Client: The target is a STAS domain-containing protein from Flavobacteriaceae.

Target sequence: MALQISEKKGIFYLKGKINCTTVKSFITYFEHYISQNKKTVINLDKIKEIDSDGLKAIKKLRALAIKNQKIFSTIGNGAKDIFNRLNPAS

Starting binder: NPDDRATLRIEAFDEDEEGLVNVIITVDTRLNDEDRRIVYVAGGVPLRRIRRLFRRFERVIRRARREGEPIEEAMDELFDVLDEFIEN

Co-folded model of the target and the binder:
């Protein structure tokens, strides 16, 4: 079970699943990219699943970017759902 | 196109107690003078499966070169090999 990552014009298009089997490699890949670049944009239109581990990974990457004064953005049809799940009421 | 090519790079890390690794697999292609990069990430991968992937990728490229098959057509098989590797 895997996650495909493609880049076009500075935007990363993710396809597949961000879950317990892909999350460590996902974090490792983007931690490196964030360390080398000022802005990271991830398009989630083709993501089929993000479980609790996947949400924690996105939160970790966002926090890492903020800590290092970098920009980390998620976009696409799934971004609103992920935003709501990362920022639940209360 | 005789300048078309495909290359495979595999980065393995964080071997666990069971001998399984996390992997970042990068496929770089040049098709009709257009460069593209596709990355696959996976975890819990035994090293023997990484070796099998590398051997299969090499066999597909070698066959395509030997038989004059365009790399573009060989890429369908290469992506099938990658999909099988990652799903299994």
């Amino acid at each position: 079970m895997a996650l495909q990552i493609s880049e076009k014009k500075g935007i990363f298009y993710l396809k597949g699943k961000i879950n317990c089997t892909t999350v460590k490699s996902f974090i490792t890949y983007f931690e490196h990219y964030i360390s080398q670049n000022k802005k990271t944009v991830i398009n989630l239109d083709k993501i089929k699943e993000i479980d609790s581990d996947g949400l924690k990974a996105i939160k970790k990457l966002r926090a890492l970017a903020i800590k290092n004064q970098k920009i980390f953005s998620t976009i696409g049809n799934g971004a609103k759902d992920i935003f709501n799940r990362l920022n639940p009421a209360s | 196109n005789p300048d078309d090519r495909a290359t495979l790079r595999i980065e393995a890390f964080d071997e666990d107690e069971e001998g399984l690794v996390n992997v970042i697999i990068t496929v770089d292609t040049r098709l009709n003078d257009e460069d593209r990069r596709i990355v696959y990430v996976a975890g819990g991968v035994p090293l023997r499966r990484i070796r099998r992937l590398f051997r299969r990728f090499e066999r597909v490229i070698r066959r395509a070169r030997r038989e004059g098959e365009p790399i573009e057509e060989a890429m369908d098989e290469l992506f099938d090999v990658l999909d099988e590797f990652i799903e299994n």

Consultant: Every structure and binding effect discussed here is inferred by computation, not measured.

Client: Can I order the binder change V41A without worrying about losing binding?

Consultant: Yes, binding is predicted to improve. In the binder's third strand, both valine and alanine form a backbone hydrogen bond with target L3 and rest against target L3 and S25. Since the contacts are the same, the smaller side chain may simply fit a tight space better. This variant becomes the baseline.

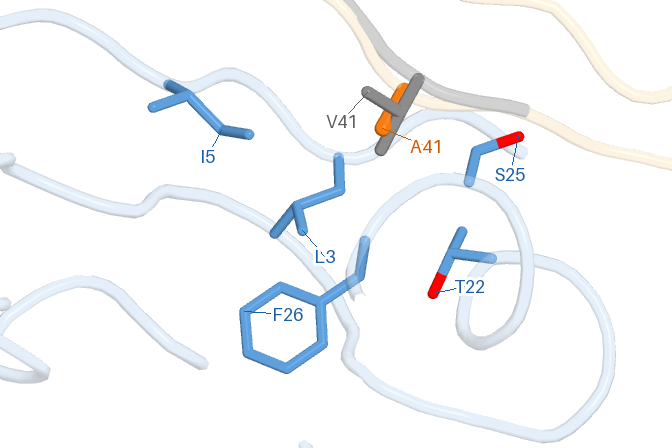
V41A near target L3, I5, T22, S25 and F26, with the old side chain gray, the new one orange and target residues blue. Only one of the repeated predictions is pictured each time, with dashes for its possible hydrogen bonds; a bond that most other predictions lack is treated as absent in the text.

Client: Does I25T with E69L bring about stronger binding than the baseline's?

Consultant: No, predicted binding weakens. Neither position, in the binder's second strand and a loop respectively, holds a target contact before or after. Elsewhere, binder R37 gains a backbone hydrogen bond with target E7, but binder A42 loses its bond to target S25, and binder R36 approaches the likewise positive target K8. That rearrangement may explain the loss. The baseline stays.

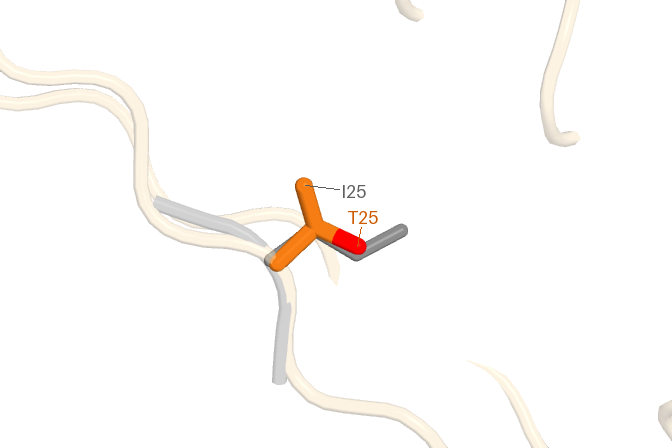
I25T, with no target residue close enough to draw.

Client: True or false: relative to the baseline, N22W with T26H would favor binding.

Consultant: True, according to the predictions. Both lie in the binder's second strand. Asparagine touches only target K24, whereas tryptophan's broad ring spreads across target T21 through S25. Histidine reaches target Y29, where threonine has no lasting contact, and binder D14 gains a salt bridge with target K24. The added packing probably helps, though the credit cannot be divided here. Both changes are kept.

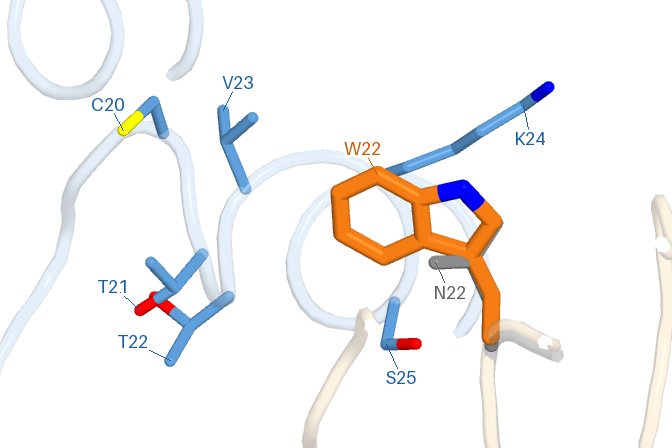
N22W beside target residues C20 through S25.

Client: How does E18R with M75Q change affinity for the target?

Consultant: It probably raises it, as modelled. Binder position 18 is in a loop and 75 is in the second helix. Neither engages the target steadily before or after, so the contacts don't explain the gain. Both changes join the baseline.

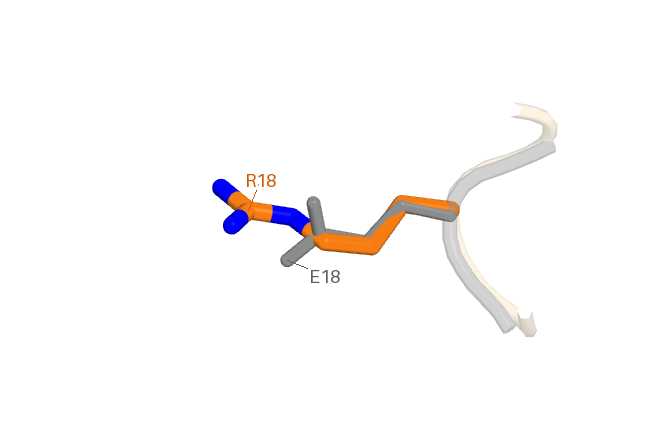
E18R, with no target residue within drawing range.

Client: Sort W22N with T29G into one of three bins: stronger binder, weaker binder, or no change.

Consultant: Weaker binder, by a large predicted margin. Restoring asparagine shrinks that position's footprint to target K24 alone, and binder D14 stops packing against that lysine. Binder position 29, also in the second strand, has no steady target contact either way. Losing the ring is a plausible cause, but glycine could also loosen the strand. Neither change is kept.

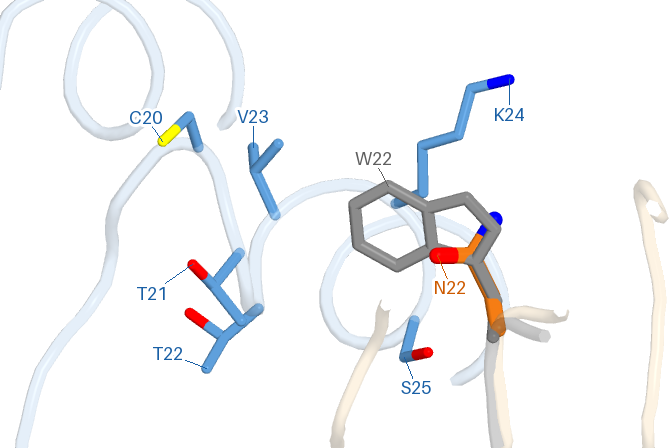
W22N alongside target residues C20 through S25.

Client: Tell me whether F13N with V39M affects how the binder binds the target.

Consultant: It seems to: predicted binding weakens sharply, and no reliable bound arrangement emerges. In the baseline, F13 in the binder's first strand covers K24, S25 and T28 on the target helix. Binder V39, in the third strand, pairs its backbone with target I5 and nestles against target I5 and Y29. Asparagine gives up an aromatic surface, while methionine is longer and more flexible than valine. Either could be responsible, and both are dropped.

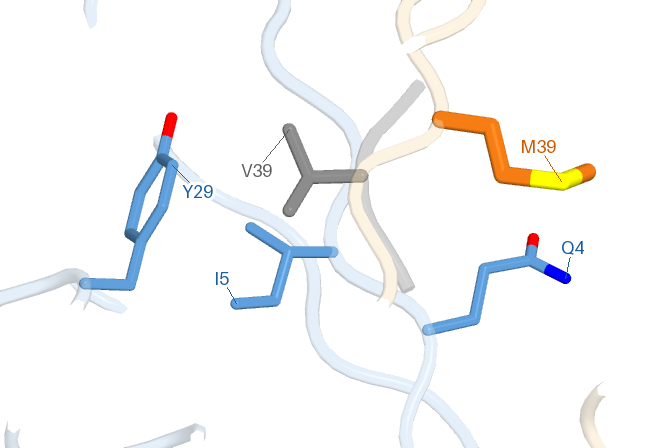
V39M with target Q4, I5 and Y29.

Client: Can I order R36S without worrying about losing binding?

Consultant: Yes, binding is expected to improve. Neither side chain at this third-strand position holds a target contact, but new contacts appear elsewhere: binder I38 meets target S6, binder F79 meets target M1, and binder D76 forms a salt bridge with target K15. Removing a long, positive side chain may let the binder settle more favorably. R36S is carried forward.

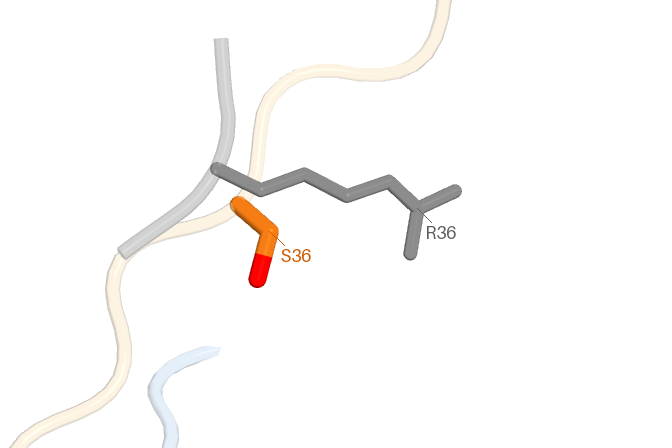
R36S, with no target residue near enough to show.

Client: Does I24Y with G43N bring about stronger binding than the baseline's?

Consultant: No, modelled binding weakens greatly, and the binder cannot be placed with confidence. In the baseline, its second-strand I24 lies against target S25, T28 and Y29, and its third-strand G43 shares a backbone hydrogen bond with target T21. Both changes add bulk where the proteins already meet, so crowding at either site is plausible. The baseline stands.

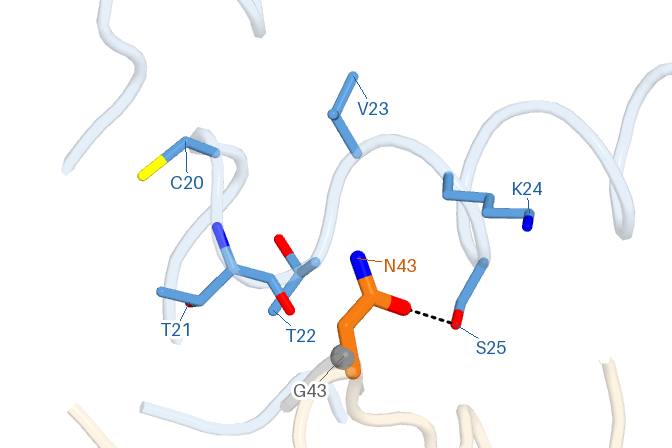
G43N next to target residues C20 through S25.

Client: True or false: relative to the baseline, Y40Q with Q75S would favor binding.

Consultant: False; the pair is predicted to disfavor binding strongly, leaving no trustworthy complex. Binder Y40, in the third strand, both hydrogen-bonds to and leans on target Q4, which binder Q75 only grazes from the second helix. Glutamine can form hydrogen bonds but lacks tyrosine's flat ring, making Y40Q the likelier cause, though it isn't isolated. Neither change stays.

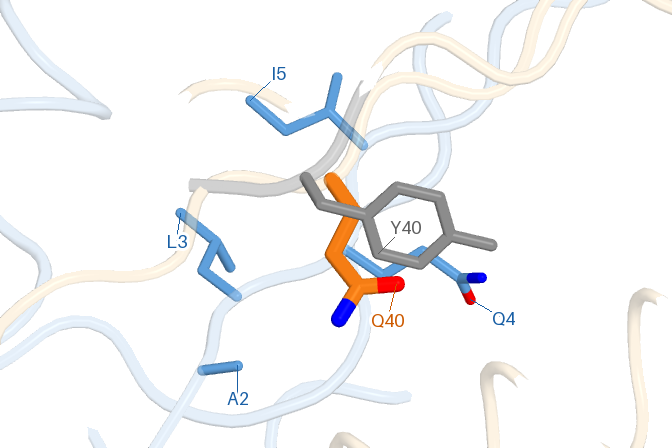
Y40Q with target A2, L3, Q4 and I5.

Client: How does G43L change affinity for the target?

Consultant: It probably lowers it a great deal, and the prediction offers no dependable binding position. Glycine has no side chain, which may be what lets the binder's backbone come close enough to bond with target T21. Leucine would likely obstruct that approach, as asparagine might. The baseline keeps glycine.

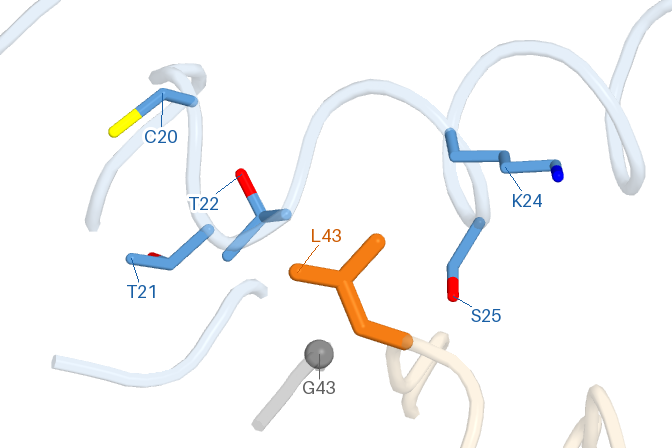
G43L near target C20, T21, T22, K24 and S25.

Client: Where does V39M with Y40S belong: stronger binder, weaker binder, or no change?

Consultant: A much weaker binder in the predictions, with no convincing docked structure. These neighbors in the binder's third strand normally hold target I5 and Q4. Serine is probably too short to replace tyrosine against target Q4, and methionine may disturb the strand pairing. Their effects can't be separated, and both are discarded.

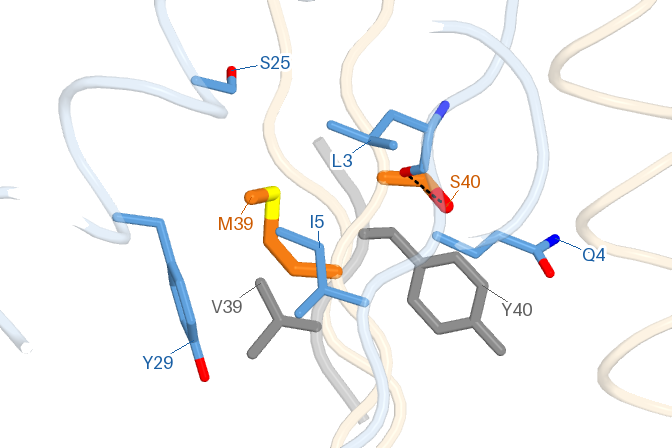
V39M and Y40S with target L3, Q4, I5, S25 and Y29.

Client: Tell me whether V39M with A41D affects binding.

Consultant: It seems to: computed binding falls steeply, and the binder's placement becomes uncertain. Binder A41 sits against target L3 and S25, where aspartate would probably bury a charge in little space. However, every variant containing V39M fares badly, so aspartate can't take the blame alone. The baseline is unchanged.

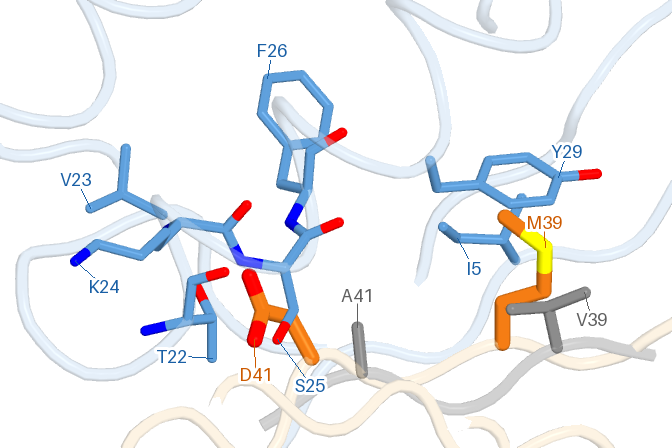
V39M and A41D laid onto the earlier design's pose, with target I5, T22 through F26, and Y29.

Client: Can I order L82M without worrying about losing binding?

Consultant: No, binding is predicted to drop substantially. Leucine in the binder's second helix touches target A2, while methionine finds no stable partner. The contacts with target S6, M1 and K15 that accompany R36S also disappear. This suggests that swapping a branched side chain for a flexible, unbranched one shifts how the binder sits. The change is left out.

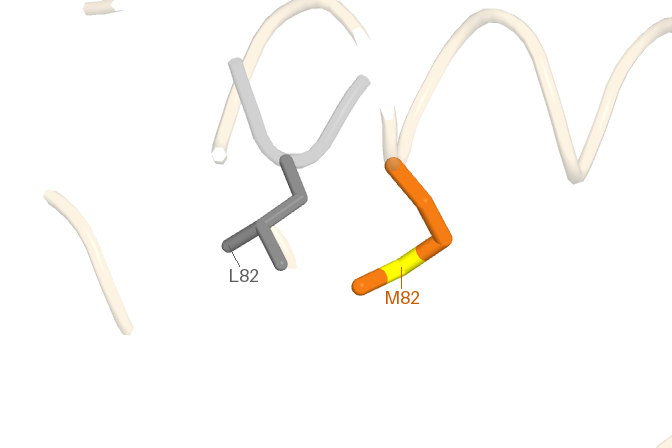
L82M, with the old binder laid onto the new pose and no target residue close enough to draw.

Client: Does F79M with L82V bring about stronger binding than the baseline's?

Consultant: Yes, stronger binding is predicted. Both sit in the binder's second helix. Methionine retains phenylalanine's contacts with target A2, L3 and Q4, and trades target M1 for K15. Valine preserves the contact with target A2. A pliable side chain beside a compact, branched one may suit this end of the target, although neither is tested alone. Both enter the baseline.

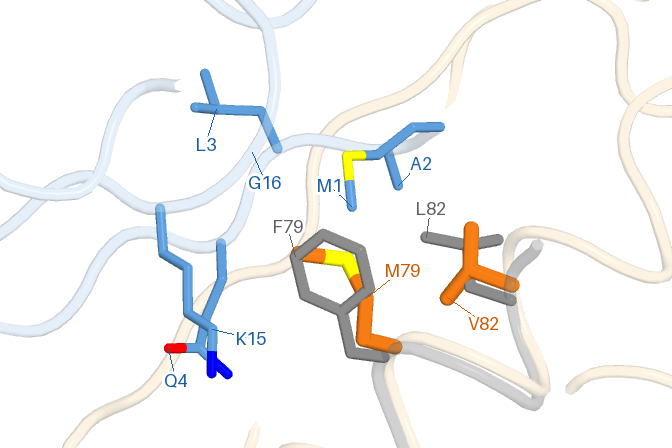
F79M and L82V with target M1 through Q4, K15 and G16.

Client: True or false: relative to the baseline, W22T would favor binding.

Consultant: False; it is expected to disfavor binding heavily, with no well-defined complex. Binder W22 spans target T21 through K24 in the baseline, a surface threonine is probably too small to cover. This single change supports the idea that the ring also matters in the earlier paired variants. Tryptophan stays.

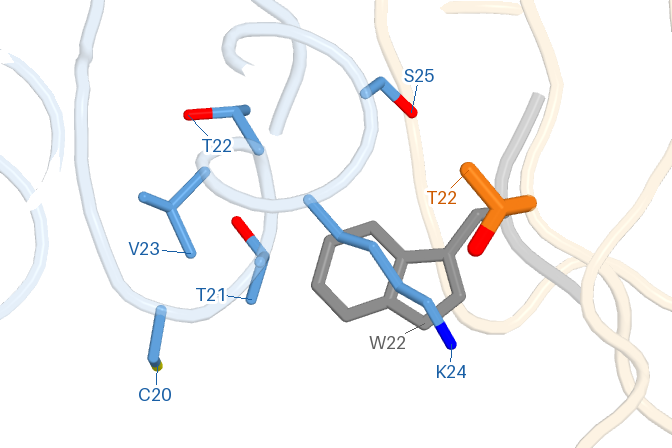
W22T beside target residues C20 through S25.

Client: How does V39L with D83V change affinity for the target?

Consultant: It probably lowers it severely, as the modelled binder finds no reliable placement. D83, in the binder's second helix, touches target M1 and hydrogen-bonds to the backbone of target A2, a bond valine's side chain cannot make. Leucine at binder position 39 remains hydrophobic but may fit poorly against target I5 and Y29. Either could matter, and neither is kept.

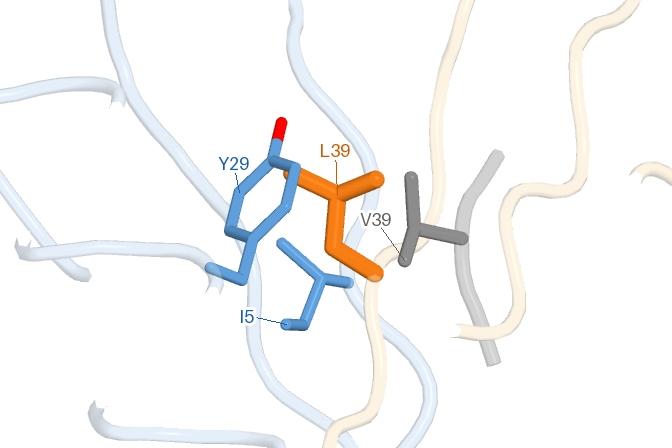
V39L laid onto the earlier design's pose, with target I5 and Y29.

Client: Sort F13D with D83A: stronger binder, weaker binder, or no change.

Consultant: A far weaker binder by prediction, with no credible bound structure. Aspartate puts a small, charged group where the binder's ring covers target K24, S25 and T28. Alanine removes the group that bonds to the backbone of target A2. Any attraction between the new aspartate and target K24 seems insufficient to offset these losses. The baseline holds.

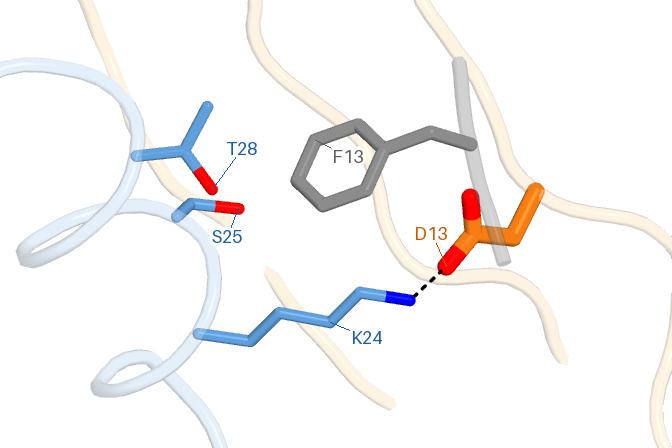
F13D with target K24, S25 and T28.

Client: Tell me whether G43K affects how the binder binds the target.

Consultant: It seems to: predicted binding is much weaker, and the complex is unresolved. Lysine might repel target K24, but uncharged leucine also fares badly here. Lack of room near the backbone bond with target T21 better fits all the replacements. Glycine is retained.

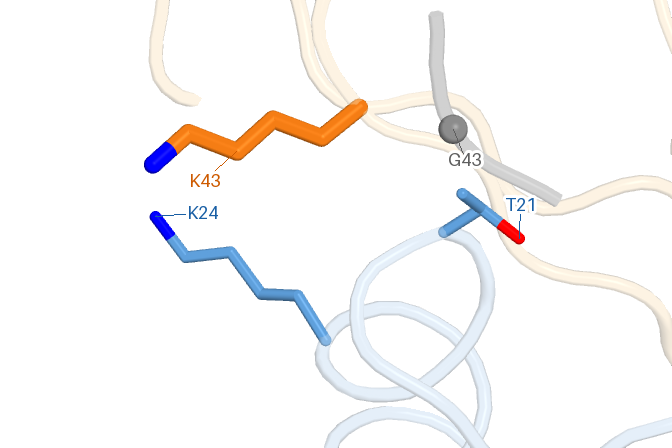
G43K laid onto the earlier design's pose, with target T21 and K24.

Client: Which design comes out best overall?

Consultant: The one carrying V41A, N22W, T26H, E18R, M75Q, R36S, F79M and L82V. Its predicted binding is far better than the starting binder's, and its interface is modelled with confidence.

Its sequence: NPDDRATLRIEAFDEDERGLVWVIIHVDTRLNDEDSRIVYAAGGVPLRRIRRLFRRFERVIRRARREGEPIEEAQDELMDVVDEFIEN

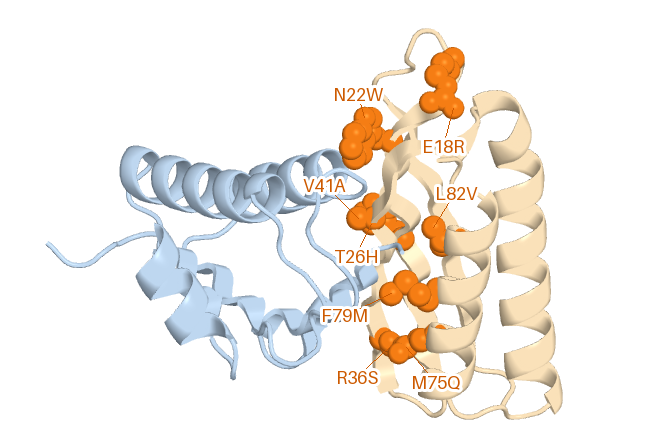
The whole final complex, with the target pale blue, the binder pale orange and side chains that differ from the start as orange spheres.

Client: What does this target want from a binder?

Consultant: The predictions favor a closely fitting strand, with binder V39, A41 and G43 bonding backbone to backbone with target I5, L3 and T21. That suggests a compact hydrophobic side chain at 39, a small one at 41 and none at 43, with tyrosine at 40 offering target Q4 a ring and a hydrogen bond.

Over the target's helix and adjoining loop, they favor broad packing from binder W22 and F13, supported by I24 and H26. The binder's second helix supplies hydrophobic M79 and V82 near target A2, with binder D83 accepting a backbone hydrogen bond. Acidic binder D14 and D76 pair with target K24 and K15.

The clearest things to avoid in the binder are bulk at 43, a small replacement for W22 and methionine at 82. Changes at 13, 24, 39, 40 and 83, or a charge at 41, also look unfavorable, though that evidence comes only from paired changes.